Designing a minibinder against a Mycoplasma Smr/MutS family protein

The target is an Smr/MutS family protein from Mycoplasma, and the binder is an 82-residue minibinder.

Target sequence: MIYSIDLHGFSVEEATSRILLALQYAEEQDYDYLDIITGHGTGAMKVTVENLLNEENYDYSIIRDGCYRVLIYGTFR

Starting design: SLKERDERAINFYDKNRGDPEFVKDLLEAFKLKDLDKVKEKIEEIYNKHLEKFKKKGFSEEELEAFKLLLELILRRKEKKSQ

Here is the predicted structure of the unmutated complex.
Amino acid sequence: MIYSIDLHGFSVEEATSRILLALQYAEEQDYDYLDIITGHGTGAMKVTVENLLNEENYDYSIIRDGCYRVLIYGTFR
Amino acid sequence: SLKERDERAINFYDKNRGDPEFVKDLLEAFKLKDLDKVKEKIEEIYNKHLEKFKKKGFSEEELEAFKLLLELILRRKEKKSQ
């Protein structure tokens, strides 16, 4: 089960807060993955997303340009 | 239900993310590592922005759902930092 959020048009500050909400929602609803869609973003957005996921201790894959697939199930529950 | 509560909280966020000061205050709360300080910060944010929330027509239930979701996020972050 994959939860998906689209950050097109978000500032980096908005993206940071939205990702934290999404991680909590995906954890509570027992999703397997969270997909973070950055779209045609800047380097600042990519750095922001990657730094946040690393800081929050989540594993992720870049499954295509502008899409981060974050592993939710399989981390500490 | 927990799902309906969380969806109300996310909708509340989505309706308010256009306010830069609201987003800034949230990010400051997420940087805190002491749960007691986090709770104080959440109350500060709530009181500071309360009139704007009421003007947009949000109910007490929506505001409480958002507050609880924030608390759960911050508790999860504390556990992951062990």
């Amino acid at each position: 089960m994959i939860y998906s959020i689209d950050l097109h048009g978000f500032s980096v500050e908005e993206a940071t807060s939205r990702i934290l909400l999404a991680l909590q929602y995906a954890e509570e609803q027992d999703y397997d993955y969270l997909d973070i869609i950055t779209g045609h973003g800047t380097g600042a957005m990519k750095v922001t997303v990657e730094n946040l996921l690393n800081e929050e201790n989540y594993d992720y894959s870049i499954i295509r340009d502008g899409c981060y697939r974050v592993l939710i199930y399989g981390t500490f529950r | 239900s927990l799902k309906e509560r969380d969806e109300r909280a996310i909708n509340f966020y989505d309706k308010n993310r256009g306010d830069p000061e609201f987003v800034k205050d949230l990010l400051e709360a997420f940087k805190l590592k002491d749960l007691d300080k986090v709770k104080e910060k959440i109350e500060e944010i709530y009181n500071k922005h309360l009139e704007k929330f009421k003007k947009k027509g949000f109910s007490e239930e929506e505001l409480e759902a958002f507050k609880l979701l924030l608390e759960l996020i911050l508790r999860r972050k504390e556990k992951k930092s062990q």

Every structure and every binding outcome described here is computed; none has been measured in a laboratory.

The first design carries one mutation, Leu27Val, on the binder's second helix. Versus the parent, here the starting design, it is predicted to bind better, and it becomes the new parent. Leu27 packs against Glu13, Thr16 and Ser17 on a target helix. Val27 keeps Glu13 and Thr16 but lets go of Ser17. Both side chains are greasy, so the character of the spot is unchanged; perhaps the smaller one simply fits better. The contacts alone don't show a gain, since a salt bridge from the binder's Asp14 to the target's Arg18 also disappears.

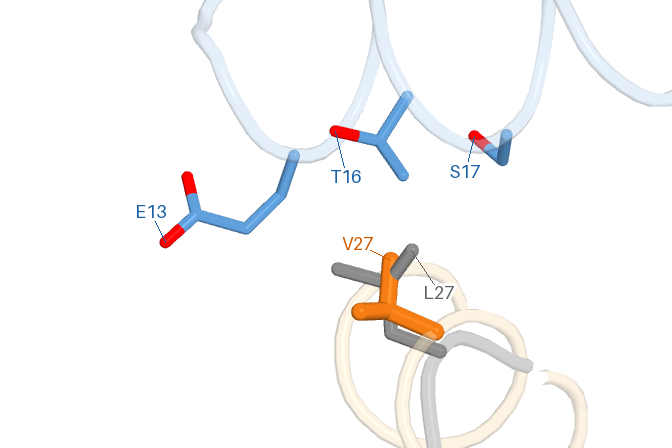
Close-up of Leu27Val, old side chain gray and new one orange, with the target's Glu13, Thr16 and Ser17 in blue. Each close-up shows one of several predicted models, with close polar atoms joined by dashes; the text goes by what most predictions agree on, which may be fewer bonds.

Next comes Asp6Glu + Glu7Arg + Ile73Pro, with two mutations on the first helix and one on the fourth. Benchmarked against the parent, this design is predicted to rank lower for binding, so the parent stays. Glu6 still rests on the target's Tyr25, as Asp6 did. Glu7, however, both hydrogen-bonds to and packs on Tyr25, and Arg7 does neither. Ile73 packs on Leu20, Leu21 and Gln24 of the target, while Pro73 keeps only Gln24. Proline also tends to disrupt a helix, which may contribute, but the three changes can't be separated.

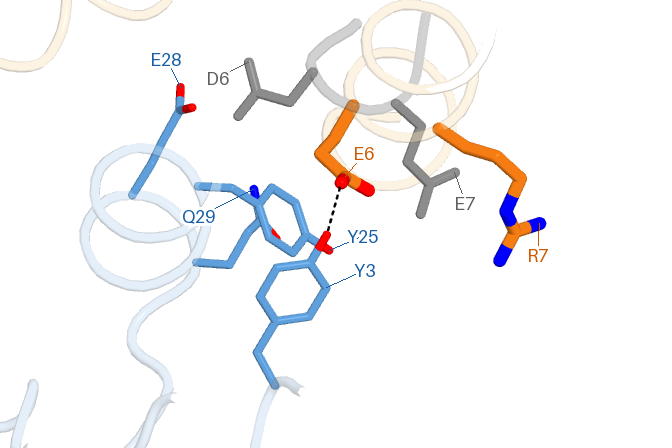
Close-up of Asp6Glu and Glu7Arg, with the target's Tyr3, Tyr25, Glu28 and Gln29.

Ile73Ala + Lys77Arg + Lys80Arg puts all its mutations on the fourth helix. Taken together they are likely a setback by prediction, and the parent is kept. Arg77 holds the salt bridge to the target's Glu56 that Lys77 makes, and adds Glu55. Arg80 keeps a hydrogen bond to the backbone of Glu56 and gains contact with Asn57 and Tyr58. Ala73, by contrast, loses Leu20 and Leu21 and touches only Gln24. A likely reason is that alanine is too small to cover those leucines, though the design doesn't test it alone.

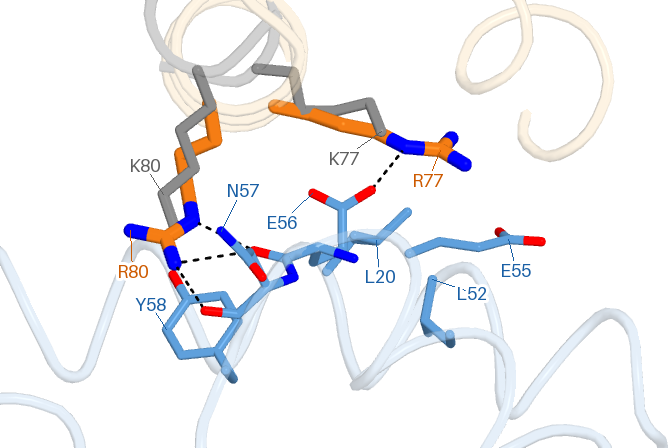
Close-up of Lys77Arg and Lys80Arg, with the target's Leu20, Leu52, Glu55, Glu56, Asn57 and Tyr58.

Arg5Met + Leu69Ala + Leu70Phe spans the first and fourth helices. The predicted effect on binding, judged against the parent, is a large reduction, and the design is dropped. Arg5 forms a salt bridge with the target's Glu28, which the uncharged Met5 cannot do. Leu69 packs on Leu21 and Gln24, and Ala69 only grazes them. Position 70 has little to do with the target before or after. Lost charge pairing and lost greasy surface both fit the result, and nothing here tells them apart.

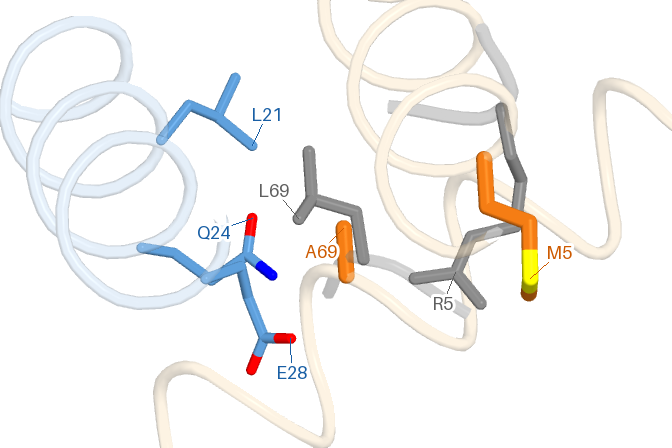
Close-up of Arg5Met and Leu69Ala, with the target's Leu21, Gln24 and Glu28.

Ala65Gly + Lys77Met + Ser81Asn again works on the fourth helix. For this design we'd expect binding to be stronger than the parent's, and it takes over as the parent. The contacts don't readily explain why. Lys77 gives up its packing and salt bridge with Glu56, and Met77 reaches no target residue. Positions 65 and 81 don't touch the target in either version. Elsewhere, the binder's Phe30 and Leu72 gain packing on the target's Leu21, while Arg5 loses its salt bridge to Glu28. The benefit belongs to the group, not to any one member.

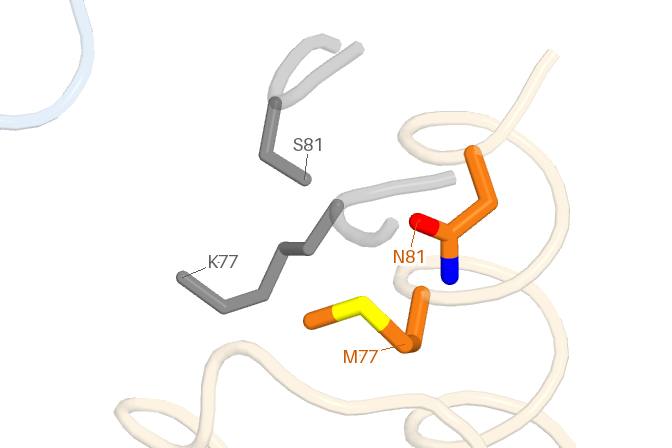
Close-up of Lys77Met and Ser81Asn, with the old binder laid onto the new pose and no target residue near enough to be drawn.

Phe30Val is a single mutation on the second helix. Versus the parent, it is predicted to bind far worse, and the parent remains. Phe30 lies across the target's Ser17, Leu20 and Leu21; Val30 holds on to Leu20 alone. Valine is just as water-shy but much smaller and not aromatic, so the likeliest reason is the surface it leaves uncovered.

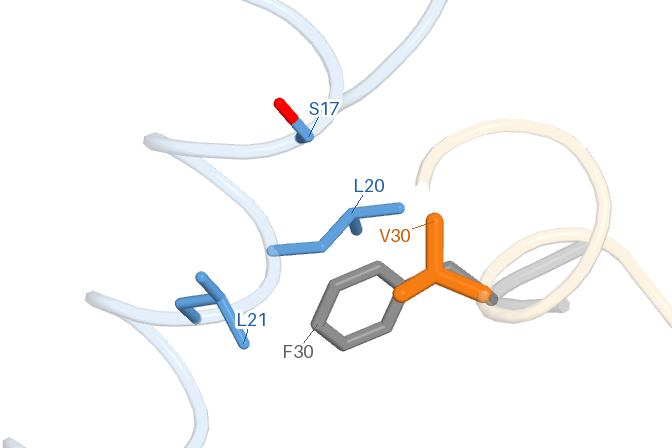
Close-up of Phe30Val, with the target's Ser17, Leu20 and Leu21.

Asp14Tyr changes the first helix close to the target's Arg18. Benchmarked against the parent, this design is predicted to rank lower, and it isn't carried forward. On paper the contacts improve: Asp14 only brushes Arg18, whereas Tyr14 packs on both Phe10 and Arg18 and hydrogen-bonds to Arg18. One possible reason for the drop is the loss of a negative charge beside a positive one, but the contact picture doesn't settle it.

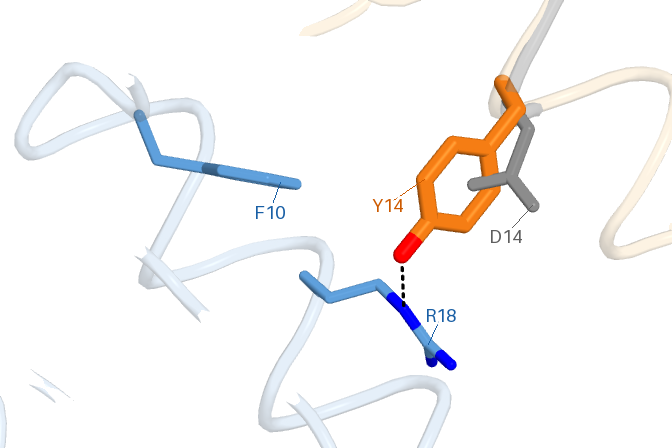
Close-up of Asp14Tyr, with the target's Phe10 and Arg18.

Arg17Leu + Arg75Lys + Lys79Met changes one loop residue and two on the fourth helix. The combination is likely a large setback, according to the prediction, and the parent stays. Arg17 packs on the target's Phe10 and Glu14 and forms a salt bridge with Glu14. Leu17 keeps the packing but not the charge pairing. Lys75 preserves Arg75's salt bridge to Glu28, while Met79 loses the one Lys79 makes with Glu27. Less positive charge facing an acidic surface is a reasonable explanation, with the shares of 17 and 79 unresolved.

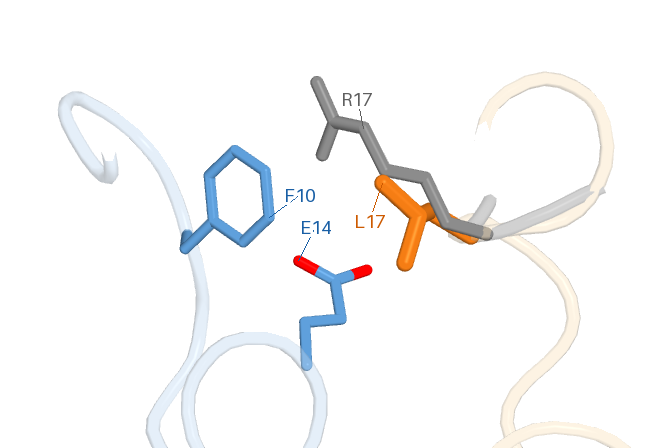
Close-up of Arg17Leu, with the target's Phe10 and Glu14.

Leu2Trp sits near the start of the first helix. Its predicted effect on binding, judged against the parent, is a reduction, so the parent is unchanged. Leu2 packs on the target's Glu28. Trp2 leaves that residue and makes only a faint contact with Gln29. The larger ring system probably doesn't fit where leucine did, so its extra surface goes unused.

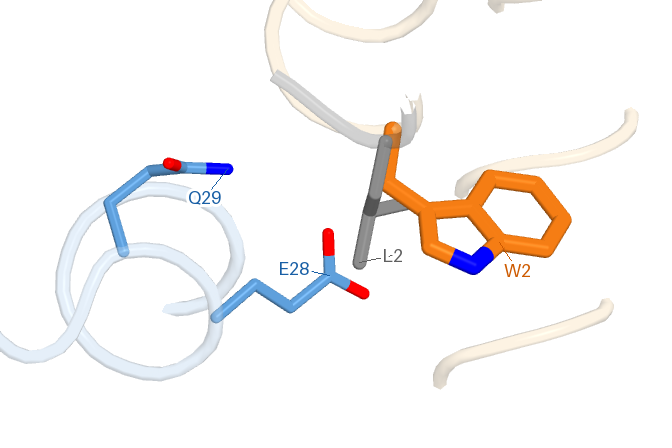
Close-up of Leu2Trp, with the target's Glu28 and Gln29.

Lys3Ile + Arg75Gln + Arg76Tyr removes a positive charge at each of its positions. For this design we'd expect binding to be much weaker than the parent's, and it is set aside. Ile3 still packs on the target's Gln29. Gln75 loses the salt bridge to Glu28, and Tyr76 replaces a salt bridge to Glu56 with a hydrogen bond, while adding packing on Leu20. The weaker charge pairing with the target's glutamates is the likeliest common thread, but no single mutation can be blamed.

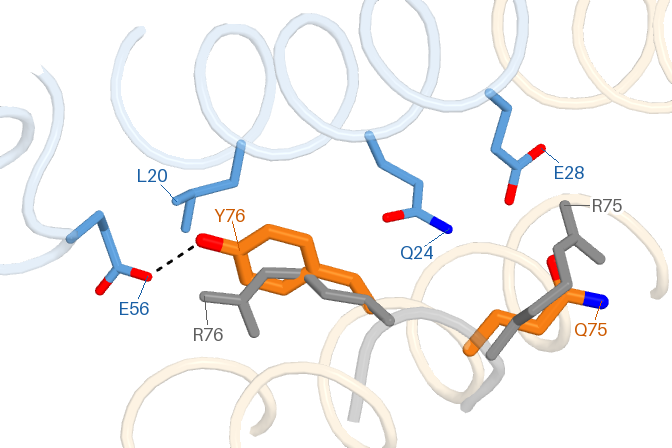
Close-up of Arg75Gln and Arg76Tyr, with the target's Leu20, Gln24, Glu28 and Glu56.

Arg17Ile + Val27Lys + Phe30Tyr changes the loop and two positions on the second helix. Versus the parent, the trio is predicted to bind far worse, and the parent holds. The model doesn't settle on a trustworthy arrangement for this complex, so its new contacts can't be read. In the parent, Arg17 pairs with Glu14, Val27 packs on Glu13, Thr16 and Ser17, and Phe30 covers Ser17, Leu20 and Leu21. Putting a charged lysine in place of greasy Val27 may be part of the trouble, though all three changes are candidates.

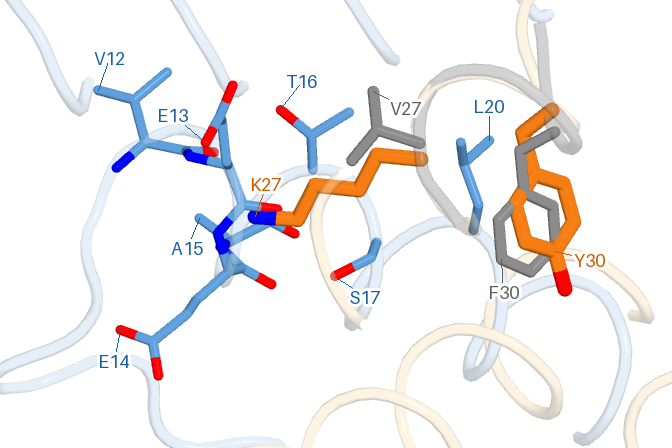
Close-up of Val27Lys and Phe30Tyr, with the variant laid onto the parent's pose beside the target's Val12, Glu13, Glu14, Ala15, Thr16, Ser17 and Leu20.

Arg17Leu + Val27Lys + Arg76Glu combines loop, second-helix and fourth-helix mutations. Benchmarked against the parent, it is predicted to rank far lower, and it goes no further. Once more the modelled pose is too uncertain to interpret. What is known is what the parent had: Arg17 bridging to Glu14, Val27 packed on the target helix, and Arg76 bridging to Glu56. Glu76 would bring a negative charge towards an already negative residue, so repulsion is a plausible contributor, not a proven one.

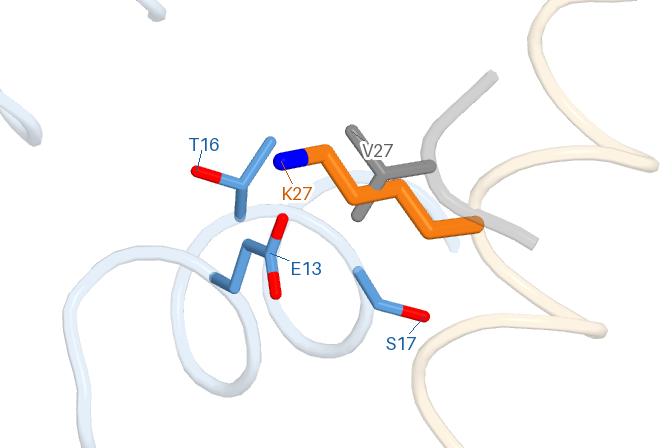
Close-up of Val27Lys, with the target's Glu13, Thr16 and Ser17.

Arg5Lys swaps one positive residue for another on the first helix. It is likely an improvement, by prediction, and becomes the new parent. Neither Arg5 nor Lys5 has a steady contact with the target in these models, so the direct contacts give no reason. Other binder residues do shift: Asp14 pairs with Arg18, and Arg76 gains a hydrogen bond to Gln24 and a salt bridge to Glu27. Whether those changes drive the gain is unclear.

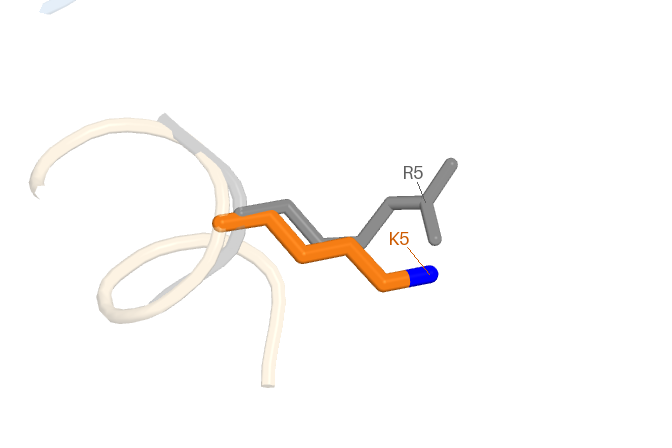
Close-up of Arg5Lys, with no target residue near enough to be drawn.

Lys3His + Arg17Gln + Arg76Tyr touches the first helix, the loop and the fourth helix. The predicted effect on binding, judged against the parent, is a reduction, and the parent stays. His3 still packs on Gln29 and adds a hydrogen bond to it. Gln17 keeps Phe10 but loses Glu14 altogether. Tyr76 packs on Leu20 and Gln24 and hydrogen-bonds to Glu56, yet gives up Arg76's salt bridges to Glu27 and Glu56. Neutral side chains can't replace those charge pairs, which probably matters here.

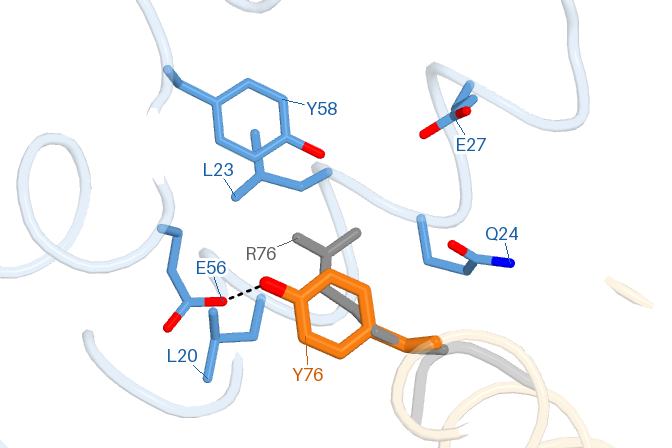
Close-up of Arg76Tyr, with the target's Leu20, Leu23, Gln24, Glu27, Glu56 and Tyr58.

Ile73Gln tests position 73 of the fourth helix by itself. For this design we'd expect binding to be much weaker than the parent's, so it is not adopted. Ile73 makes only light contact with the target's Leu21, and Gln73 makes none. Nearby, Arg76 loses its links to Gln24, Glu27 and Tyr58. A polar side chain is a poor match for a leucine, which may be the reason, although so slight a direct contact doesn't fully account for so large a drop.

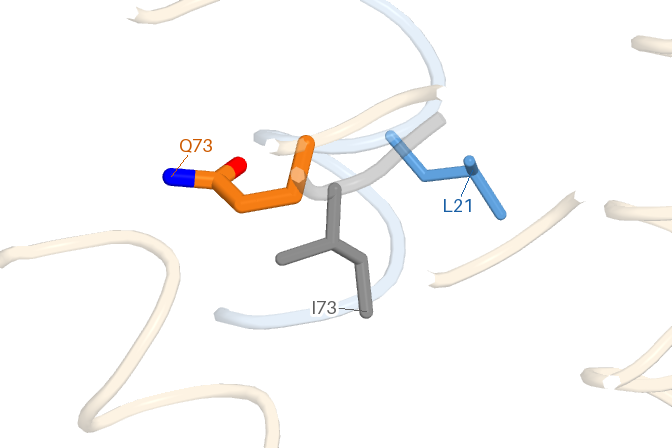
Close-up of Ile73Gln, with the target's Leu21.

Lys79Gly removes a whole side chain from the fourth helix. Versus the parent, it is predicted to bind about equally well, and the parent is retained. Lys79 forms a salt bridge with the target's Glu27, and Gly79 contacts nothing. Arg76 also pairs with Glu27 in the parent, which may be why losing this one costs so little.

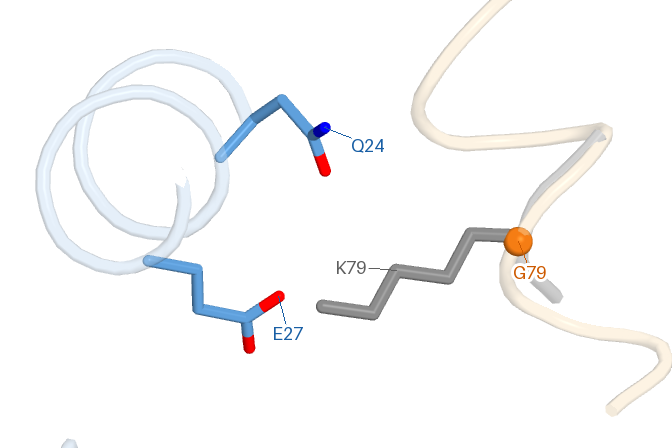
Close-up of Lys79Gly, with the target's Gln24 and Glu27.

The best design overall is therefore the one reached with Arg5Lys, which also carries Leu27Val, Ala65Gly, Lys77Met and Ser81Asn. It is predicted to bind far better than the starting design.

Best design: SLKEKDERAINFYDKNRGDPEFVKDLVEAFKLKDLDKVKEKIEEIYNKHLEKFKKKGFSEEELEGFKLLLELILRRMEKKNQ

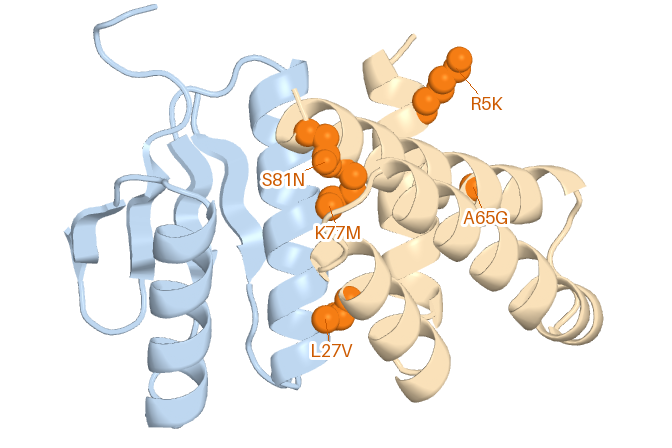
The whole complex of the best design, target pale blue and binder pale orange, with the side chains that differ from the start as orange spheres.

What does this target want from a binder? The predictions favor a greasy center matched to its Leu20 and Leu21. Keep phenylalanine at 30, where valine alone costs a great deal, and isoleucine at 73, where glutamine alone does too. Leucine at 69 looks worth keeping, though alanine there was tried only alongside other changes. At 27, valine is favored over leucine, and lysine appears only in groups that fare far worse.

Around that center, the target's glutamates call for positive charge. Arginine at 17 and 76 suits Glu14, Glu27 and Glu56, and every group that replaces either one is predicted to lose ground, though neither was tested alone. Not every charge counts equally: Lys79 appears dispensable, and Lys77 can give way to methionine within a favorable group. At 5, lysine is favored over arginine for reasons the contacts don't reveal.

On the first helix, the predictions favor leucine over tryptophan at 2 and aspartate over tyrosine at 14, near Arg18. Glu7 offers both packing and a hydrogen bond to Tyr25, so it is sensible to keep, with the caution that its replacement came with others. Above all, avoid shrinking or polarizing the greasy center, avoid stripping positive charge from 17 and 76, and don't assume that a bigger side chain or an extra contact means better binding.